# Fitting a helical minibinder to 5-formyltetrahydrofolate cyclo-ligase

A surface that mixes hydrocarbon with charged groups and exposed backbone poses a chemical problem: a binder must cover the nonpolar parts while compensating the polar ones for the water they lose. The site considered here, on 5-formyltetrahydrofolate cyclo-ligase from Actinomycetaceae, is such a surface. We examine it through a ranked series of mutants of a 71-residue minibinder, each made from and compared with the best design so far, the incumbent. All structures and outcomes reflect a computational prediction, and none is a laboratory measurement.

Target sequence: MTISSLTLPDISQLEVEEGKQVLRSAIRAHRKQRGRKMLHTYSQQWVDTVLRFVGDRTIVACYVSVNQEPPTREVIDALCRAGKRVLLPKLGPGLTRAWGFYGLGDELVELAPGRPPEPASAALQSNVLDTVEALVIPALAVSWRGARLGQGGGWYDRALKQVSPDALIGAMVYPEEYISENIPQDEMDVSIPYVIHPTRIEMTAAADESCPQFD

Starting binder: GVSPEEQARAERRLHRLADEIRENAGGDVAEMEALVIQILDVLEIVPFRDLPPALQRRVRSGIIIGAAHPQ

Co-folded model of the target and the binder:
């Protein structure tokens, strides 16, 4: 099976939000070219790479992949098998952004079409992220400067502002989605220090000297 | 911000909650989750980042123990 190279449109003359939407559309379209066999191979590779990224950290926040996102179902189970305490997004009272612990074999419940399945455990308020030691997030792309392009819903942008400054933070993206092109940011957007590819961990220019190196 | 008395009271509550989680480790899942929620309620009054480092470690340990029974 063959997929084309990712070619991004020129957004240099667009307003910030318009530029983001144009990039999102291009990357989503490119993701649809990947077949099931390539995704399966990547998923298995990401298990090893995410475990290496997380290391000896115990409280880990992650996401439940949907659609063509970098797949996490095997990743979150592997984290549980490694003794990690895994937090996944879920809705809290009043449709607030909450988190719930996930254990190996737990049911993930689809509460609404289009929303990722969530754990059935107690809804923990978002200040639990203050105690998180590693955060693994989705992204459509990350620039070499560490700018993150998300889906636009704001969930992980808020999480990035809440986690401890000591937390290890990485975005899972496909290899071609760590890009040299500029991703527009406003003051509310948080740059990230790491990109997690299927077999490699890349350090962005947003990383400081306290960030650990990976081979 | 909170007064020194409020800070001290919150820290004592966090110490007690951490002790209770440790004493009940391996116990009922709902009770352990309730203790984690109580810790988070106290952290709304005095944020985790504002705690002494030793208490930060105890709070993390409590959360790890409180989540030791994933389903």
């Amino acid at each position: 099976m063959t997929i084309s190279s990712l070619t991004l449109p020129d957004i240099s003359q667009l307003e910030v939000e318009e530029g983001k939407q144009v990039l999102r559309s291009a990357i989503r379209a490119h993701r649809k070219q990947r077949g099931r066999k390539m995704l399966h191979t990547y998923s298995q590779q990401w298990v090893d790479t995410v475990l290496r990224f997380v290391g000896d950290r115990t409280i880990v926040a992650c996401y439940v992949s949907v659609n063509q996102e970098p797949p996490t179902r095997e990743v979150i189970d592997a984290l549980c098998r490694a003794g990690k305490r895994v937090l996944l997004p879920k809705l809290g009272p009043g449709l607030t952004r909450a988190w719930g612990f996930y254990g190996l074999g737990d049911e993930l419940v689809e509460l609404a079409p289009g929303r990722p399945p969530e754990p059935a455990s107690a809804a923990l308020q978002s200040n639990v992220l203050d105690t998180v030691e590693a955060l693994v997030i989705p992204a459509l792309a990350v620039s070499w400067r560490g700018a993150r392009l998300g889906q636009g819903g704001g969930w992980y942008d808020r999480a990035l502002k809440q986690v401890s400054p000591d937390a290890l933070i990485g975005a899972m993206v496909y290899p071609e989605e760590y890009i040299s092109e500029n991703i527009p940011q406003d003051e509310m957007d948080v740059s990230i220090p790491y990109v997690i590819h299927p077999t490699r961990i890349e350090m962005t220019a947003a990383a400081d000297e306290s960030c650990p190196q990976f081979d | 911000g909170v007064s020194p008395e409020e800070q001290a009271r919150a820290e004592r509550r966090l110490h007690r909650l951490a002790d209770e989680i440790r004493e009940n480790a391996g116990g009922d899942v709902a009770e352990m989750e309730a203790l984690v929620i109580q810790i988070l309620d106290v952290l709304e009054i005095v944020p985790f980042r504002d705690l002494p480092p030793a208490l930060q470690r105890r709070v993390r340990s409590g959360i790890i123990i409180g989540a030791a029974h994933p389903q």

Residues belong to the binder unless assigned to the target.

## The binder's second and third helices and its tail

Consider L40N, in helix 2. Relative to the starting design, predicted affinity is lowered. Neither binder can be placed reliably on the target, so contacts cannot explain the difference. Asparagine is more polar than leucine and less suited to a helix, and either property may contribute.

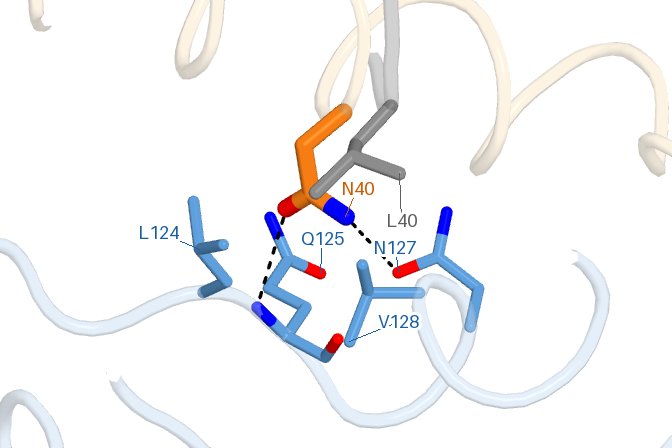
L40N beside target L124, Q125, N127 and V128, with the old side chain gray, the new one orange and target residues blue. In every panel, a dashed line is a polar contact in that particular model; the text counts only contacts that most of the models share.

The computed verdict on L40T and E44T in helix 2, with F48S in the following loop, is reduced binding. The binding geometry remains unresolved. Two large nonpolar side chains and an acid give way to small hydroxyl-bearing ones, but their effects cannot be separated.

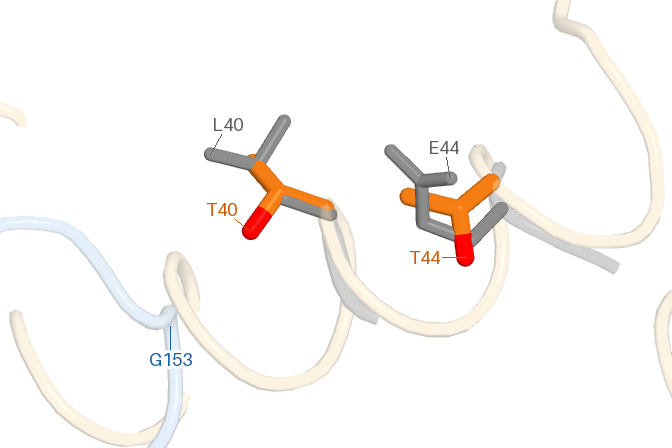
L40T and E44T near target G153, with the old binder laid onto the new pose.

For R60V, in helix 3, predicted affinity is compromised. A long, charged hydrogen-bond donor becomes a short, branched hydrocarbon. Lost reach or polarity could matter, although there is no dependable pose in which to check this.

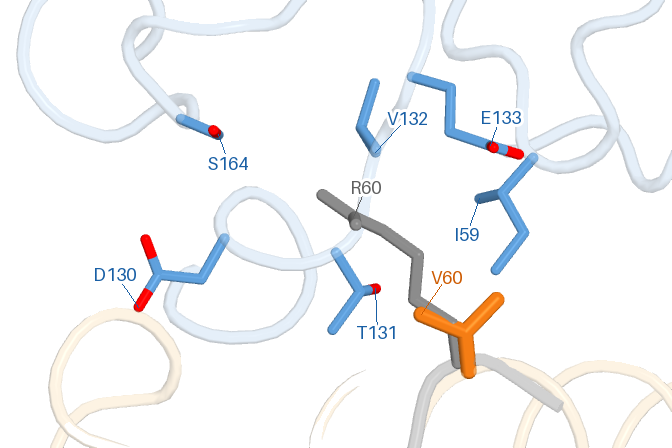
R60V among target residues including I59, T131 and E133.

If we introduce I64M, one turn further along, we expect looser binding. Methionine keeps the position nonpolar but is unbranched and more flexible. With the binder's placement still uncertain, a preference for the shape of isoleucine is only a conjecture.

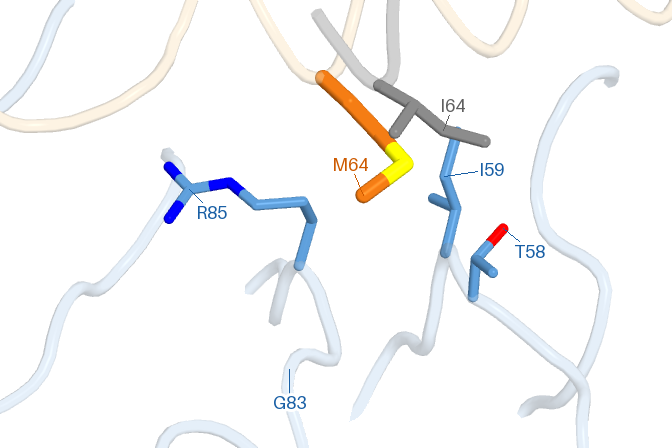
I64M with target T58, I59, G83 and R85.

Consider Q71V, at the C terminus. Modelled affinity is neither raised nor lowered, and the replacement is not retained. No contacts can be assigned, though tolerance is unsurprising at a chain end, which is often mobile.

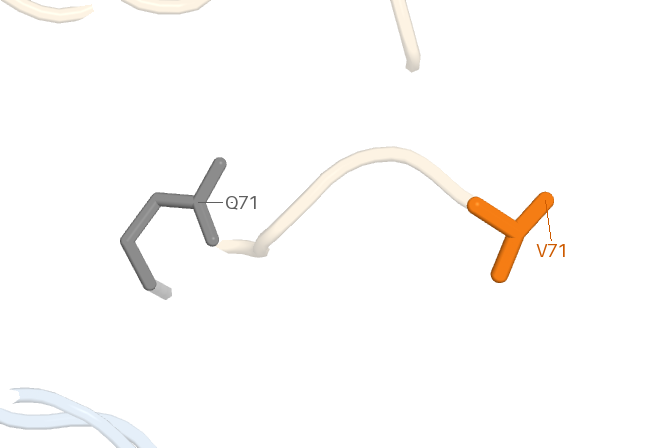
Q71V, with the old binder laid onto the new pose and no target residue near enough to draw.

The verdict on R60H is essentially unchanged predicted binding, so the starting design remains the incumbent. Histidine, unlike valine, can donate a side-chain hydrogen bond. That may explain its milder effect, but the comparison is between two poorly defined complexes.

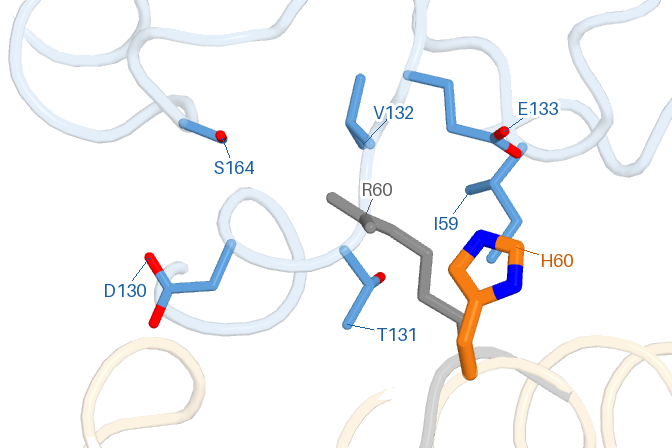
R60H among target residues including I59, T131 and E133.

With H69R, in the C-terminal loop, predicted affinity is greatly improved. Whereas the histidine had no assignable partners, the binder now settles into a definite pose in which R69 forms a salt bridge with target D106, hydrogen-bonds to the backbone of target F101 and rests against target G103. Arginine's length and broad guanidinium group plausibly let it engage carboxylate and backbone together, anchoring the tail. This mutant becomes the incumbent.

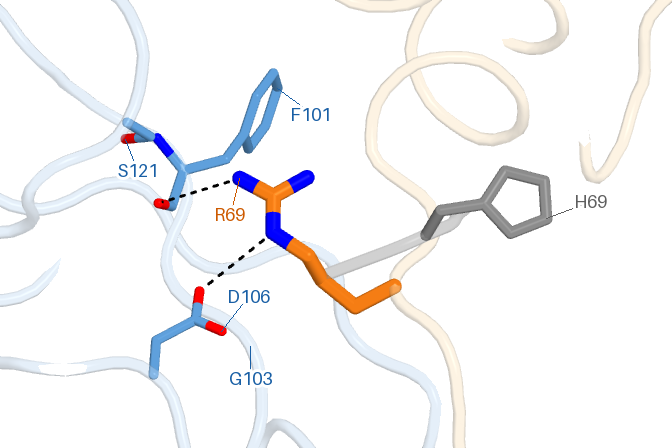
H69R with target F101, G103, D106 and S121.

## Around target L124 and T131, and the supporting helix

If we introduce I37R and L43H in helix 2, together with A68Y in the tail, we expect much looser binding. In the incumbent, I37 lies against target L124, while L43 only grazes target N127 and T131, and A68 target R85. The mutant has no well-defined placement. Putting a charge against leucine is a plausible cause, but the new rings could also crowd the interface, and no single replacement can be blamed.

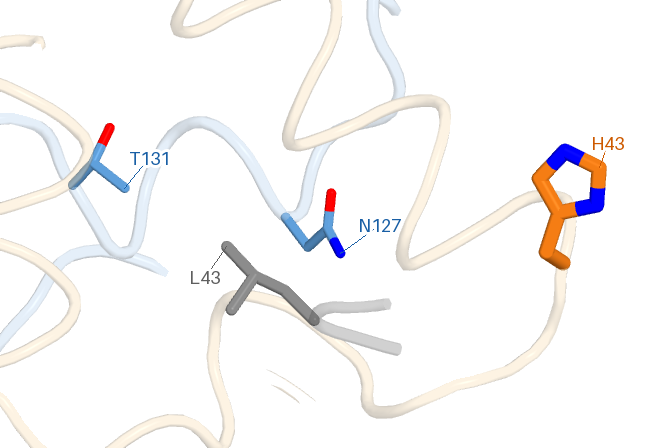
L43H near target N127 and T131, with the mutant laid onto the earlier design's pose.

The computed verdict on R60T is sharply reduced binding. R60 extends across target I59, T131 and E133 and hydrogen-bonds to the backbone of that threonine; after the replacement, the pose becomes uncertain. The new side chain carries a hydroxyl but, like valine, is probably too short to span these partners.

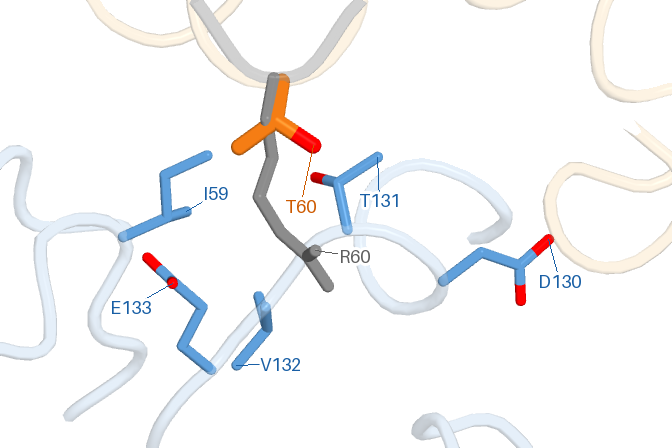
R60T near target I59, T131 and E133, with the mutant laid onto the earlier design's pose.

For L17I, in helix 1, predicted affinity is improved, and the replacement is carried forward. Neither isomer makes lasting contact with the target, so the interface does not explain the gain. A change in the binder's internal packing is one possibility.

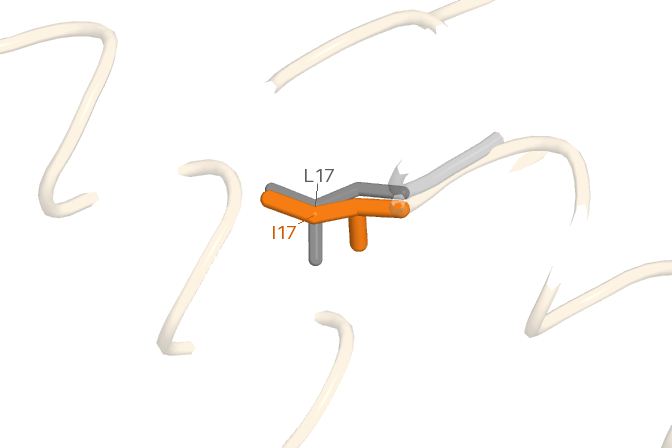
L17I, with no target residue near enough to draw.

If we introduce E23A in helix 1 and V36I in helix 2, we expect tighter binding. V36 only brushes target L124, whereas I36, larger by one carbon, fits against both target F101 and L124. Position 23 has no persistent partner on the target before or after. Fuller coverage of the nonpolar patch is an attractive explanation, but alanine may also stabilize its helix, and the two are not tested apart. Both enter the incumbent.

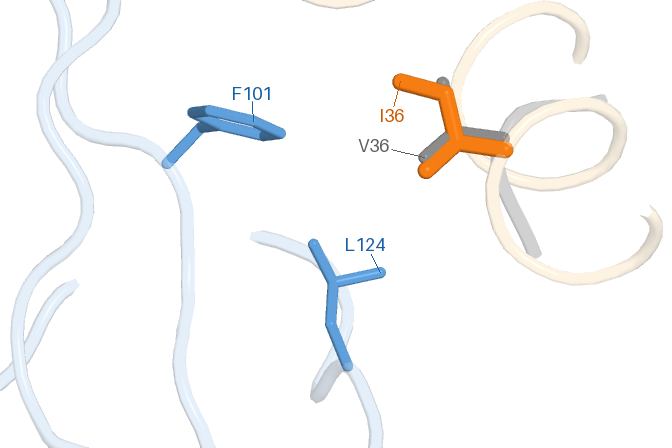
V36I with target F101 and L124.

## The target segment from Q125 to V128

Consider E44L. Relative to the incumbent, predicted affinity is greatly lowered. E44 hydrogen-bonds to target Q125 and N127 and sits against the latter; leucine makes neither bond and scarcely reaches target N127. The binder also shifts, losing the packing of I37 against target L124, L40 against target Q125 and R60 against target T131. The polar interactions at position 44 therefore appear to hold a much wider surface in register.

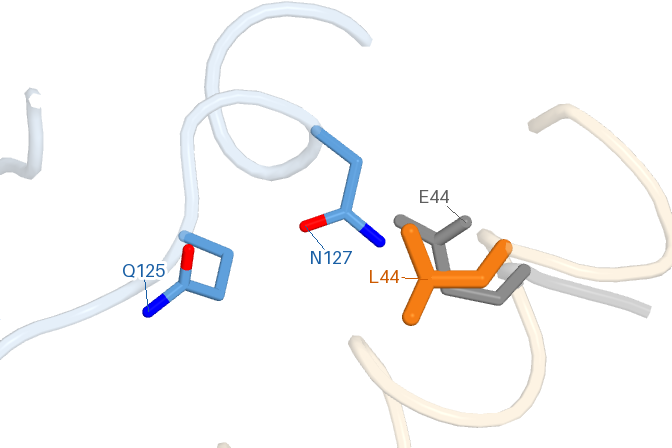
E44L with target Q125 and N127.

The verdict on L40K, D41N and E44N together is much reduced predicted binding. In the incumbent, L40 nestles among target L124, Q125, N127 and V128, with a backbone hydrogen bond to target N127. D41 lightly meets target Q125, and E44 bonds to target Q125 and N127. The mutant cannot be positioned with any certainty. Burying a lysine charge in the leucine's place is likely to be costly, in keeping with L40N, although the accompanying replacements prevent a firm attribution.

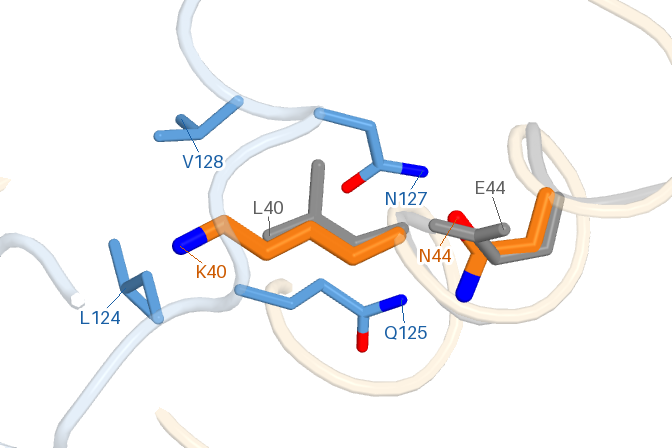
L40K and E44N near target L124, Q125, N127 and V128, with the mutant laid onto the earlier design's pose.

## The binder's connecting loop and terminus

With D28P, in the loop between helices 1 and 2, modelled affinity is improved, and the proline is retained. Contacts offer no explanation, since neither residue consistently meets the target. Proline restricts the backbone and might help organize the loop that leads into helix 2.

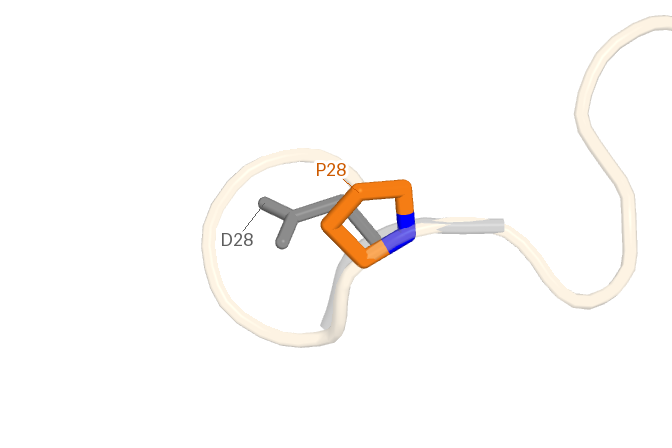
D28P, with no target residue near enough to draw.

If we introduce Q71V into this incumbent, we expect binding to hold about steady. Neither glutamine nor valine keeps a target partner, which agrees with the indifference of this position in the starting design. Q71 stays.

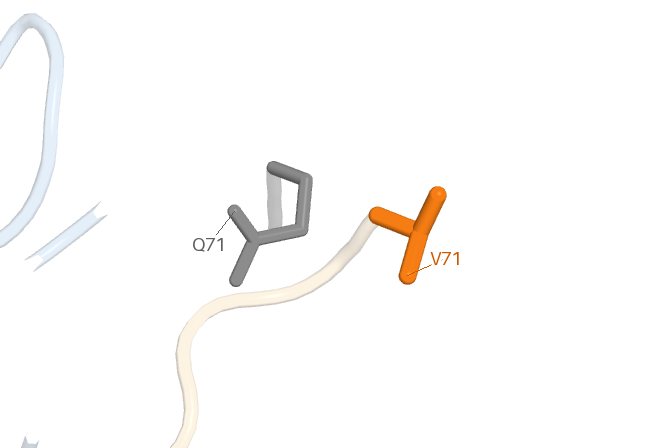
Q71V, with the old binder superposed on the new pose and no target residue close enough to appear.

## Across the two contact helices

Consider E33M in helix 2 with I63S and I64A in helix 3. Predicted affinity falls far below the incumbent's. E33 lies along target S121 and A122 and hydrogen-bonds to the latter's backbone. I63 covers target I59, F101 and T131, while I64 meets target T58, I59 and R85, with a backbone hydrogen bond to that arginine. No reliable pose survives the replacements. The loss of a polar anchor, the loss of nonpolar bulk over the target's strands, or both could be responsible.

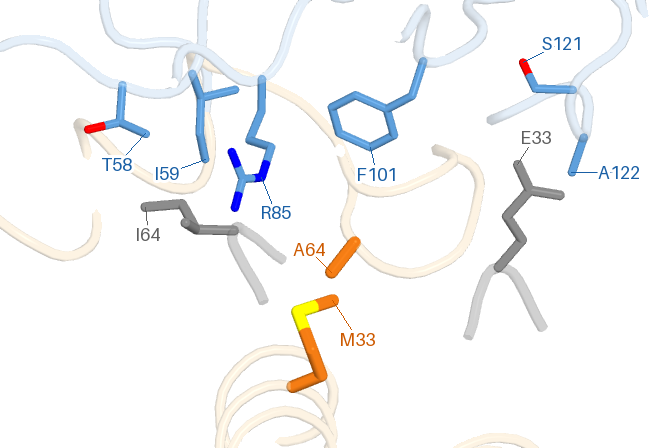
I64A and E33M with target T58, I59, R85, F101, S121 and A122, the mutant laid onto the earlier design's pose.

The computed verdict on R16E, E44N and G66A, one in each helix, is improved binding. N44 gives up the glutamate's packing against target Q125 but preserves the hydrogen bonds to target Q125 and N127, and D41 gains a bond to target Q125. Positions 16 and 66 have no sustained target contact in either design, though altered surface charge or alanine's greater helix propensity might help indirectly. All three are carried forward without individual credit. Since asparagine is accommodated here, E44N alone is unlikely to explain the earlier loss alongside L40K and D41N.

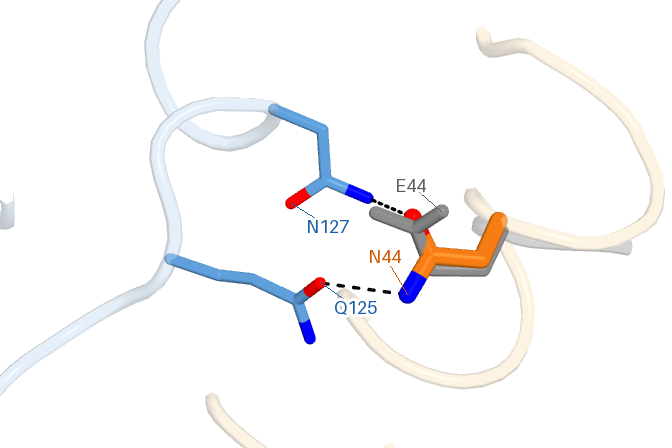
E44N with target Q125 and N127.

For R60M, predicted affinity is severely compromised. Methionine still lies against target I59, T131 and E133, but the hydrogen bond to the backbone of target T131 disappears, and added packing of R69 against target G103 does not compensate. Together with the valine, histidine and threonine mutants, this suggests that position 60 needs a donor with sufficient reach. Arginine's positive charge near target E133 may contribute as well.

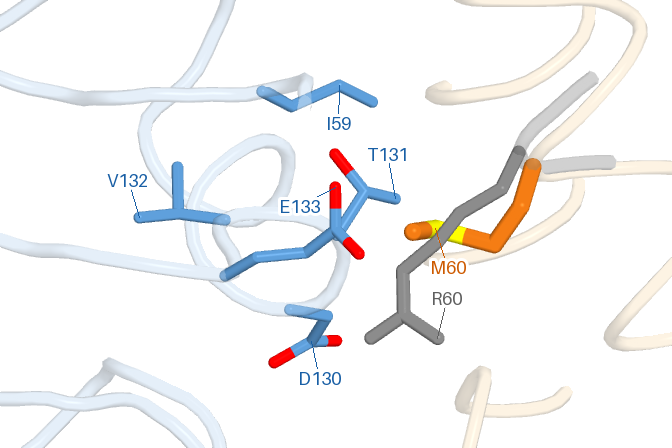
R60M with target I59, D130, T131, V132 and E133.

## The interface as a whole

The best design of the series carries R16E, L17I, E23A, D28P, V36I, E44N, G66A and H69R. It is predicted to bind far better than the start, through a well-defined interface.

Final binder: GVSPEEQARAERRLHEIADEIRANAGGPVAEMEALIIQILDVLNIVPFRDLPPALQRRVRSGIIIAAARPQ

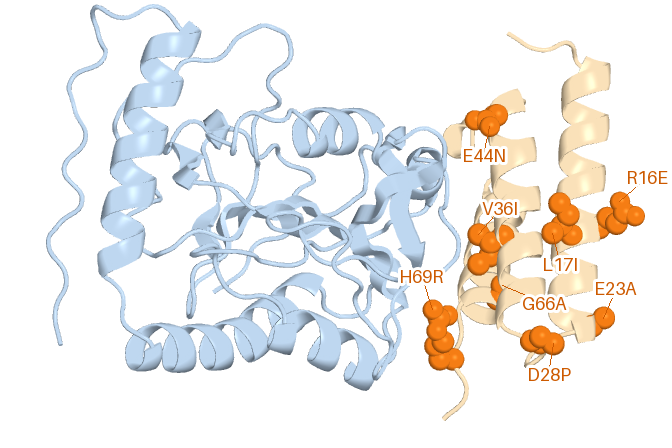
The final complex, with the target pale blue, the binder pale orange and side chains that differ from the start as orange spheres.

The predictions favor two groups of aliphatic side chains. On helix 2, I36, I37 and L40 gather around target L124, with I36 extending to target F101 and L40 to target V128. On helix 3, I63, I64 and A67 cover the strand surface formed by target I59, R85 and F101. Between these helices, the aromatic F48 rests on target D130 and T131.

Around this packing, the predictions favor polar groups that reach specific partners. Arginine is preferred at position 69, for target D106 and the backbone of target F101, and at position 60, for the backbone of target T131. Position 44 calls for a hydrogen-bonding residue such as glutamate or asparagine facing target Q125 and N127, supported by D41, while E33 engages the backbone of target A122. Positions away from the target also merit attention, as I17 and P28 each improve modelled binding.

The changes to avoid, on the same computed evidence, are short or nonpolar side chains at position 60, leucine at 44, polar residues at 40 and, less certainly, methionine at 64. Charge at 37 and smaller residues at 63 and 64 are suspect too, though they are seen only in combinations. Above all, the predictions favor keeping the hydrogen bonds at positions 44 and 60, for which a nonpolar side chain of similar size is a poor substitute.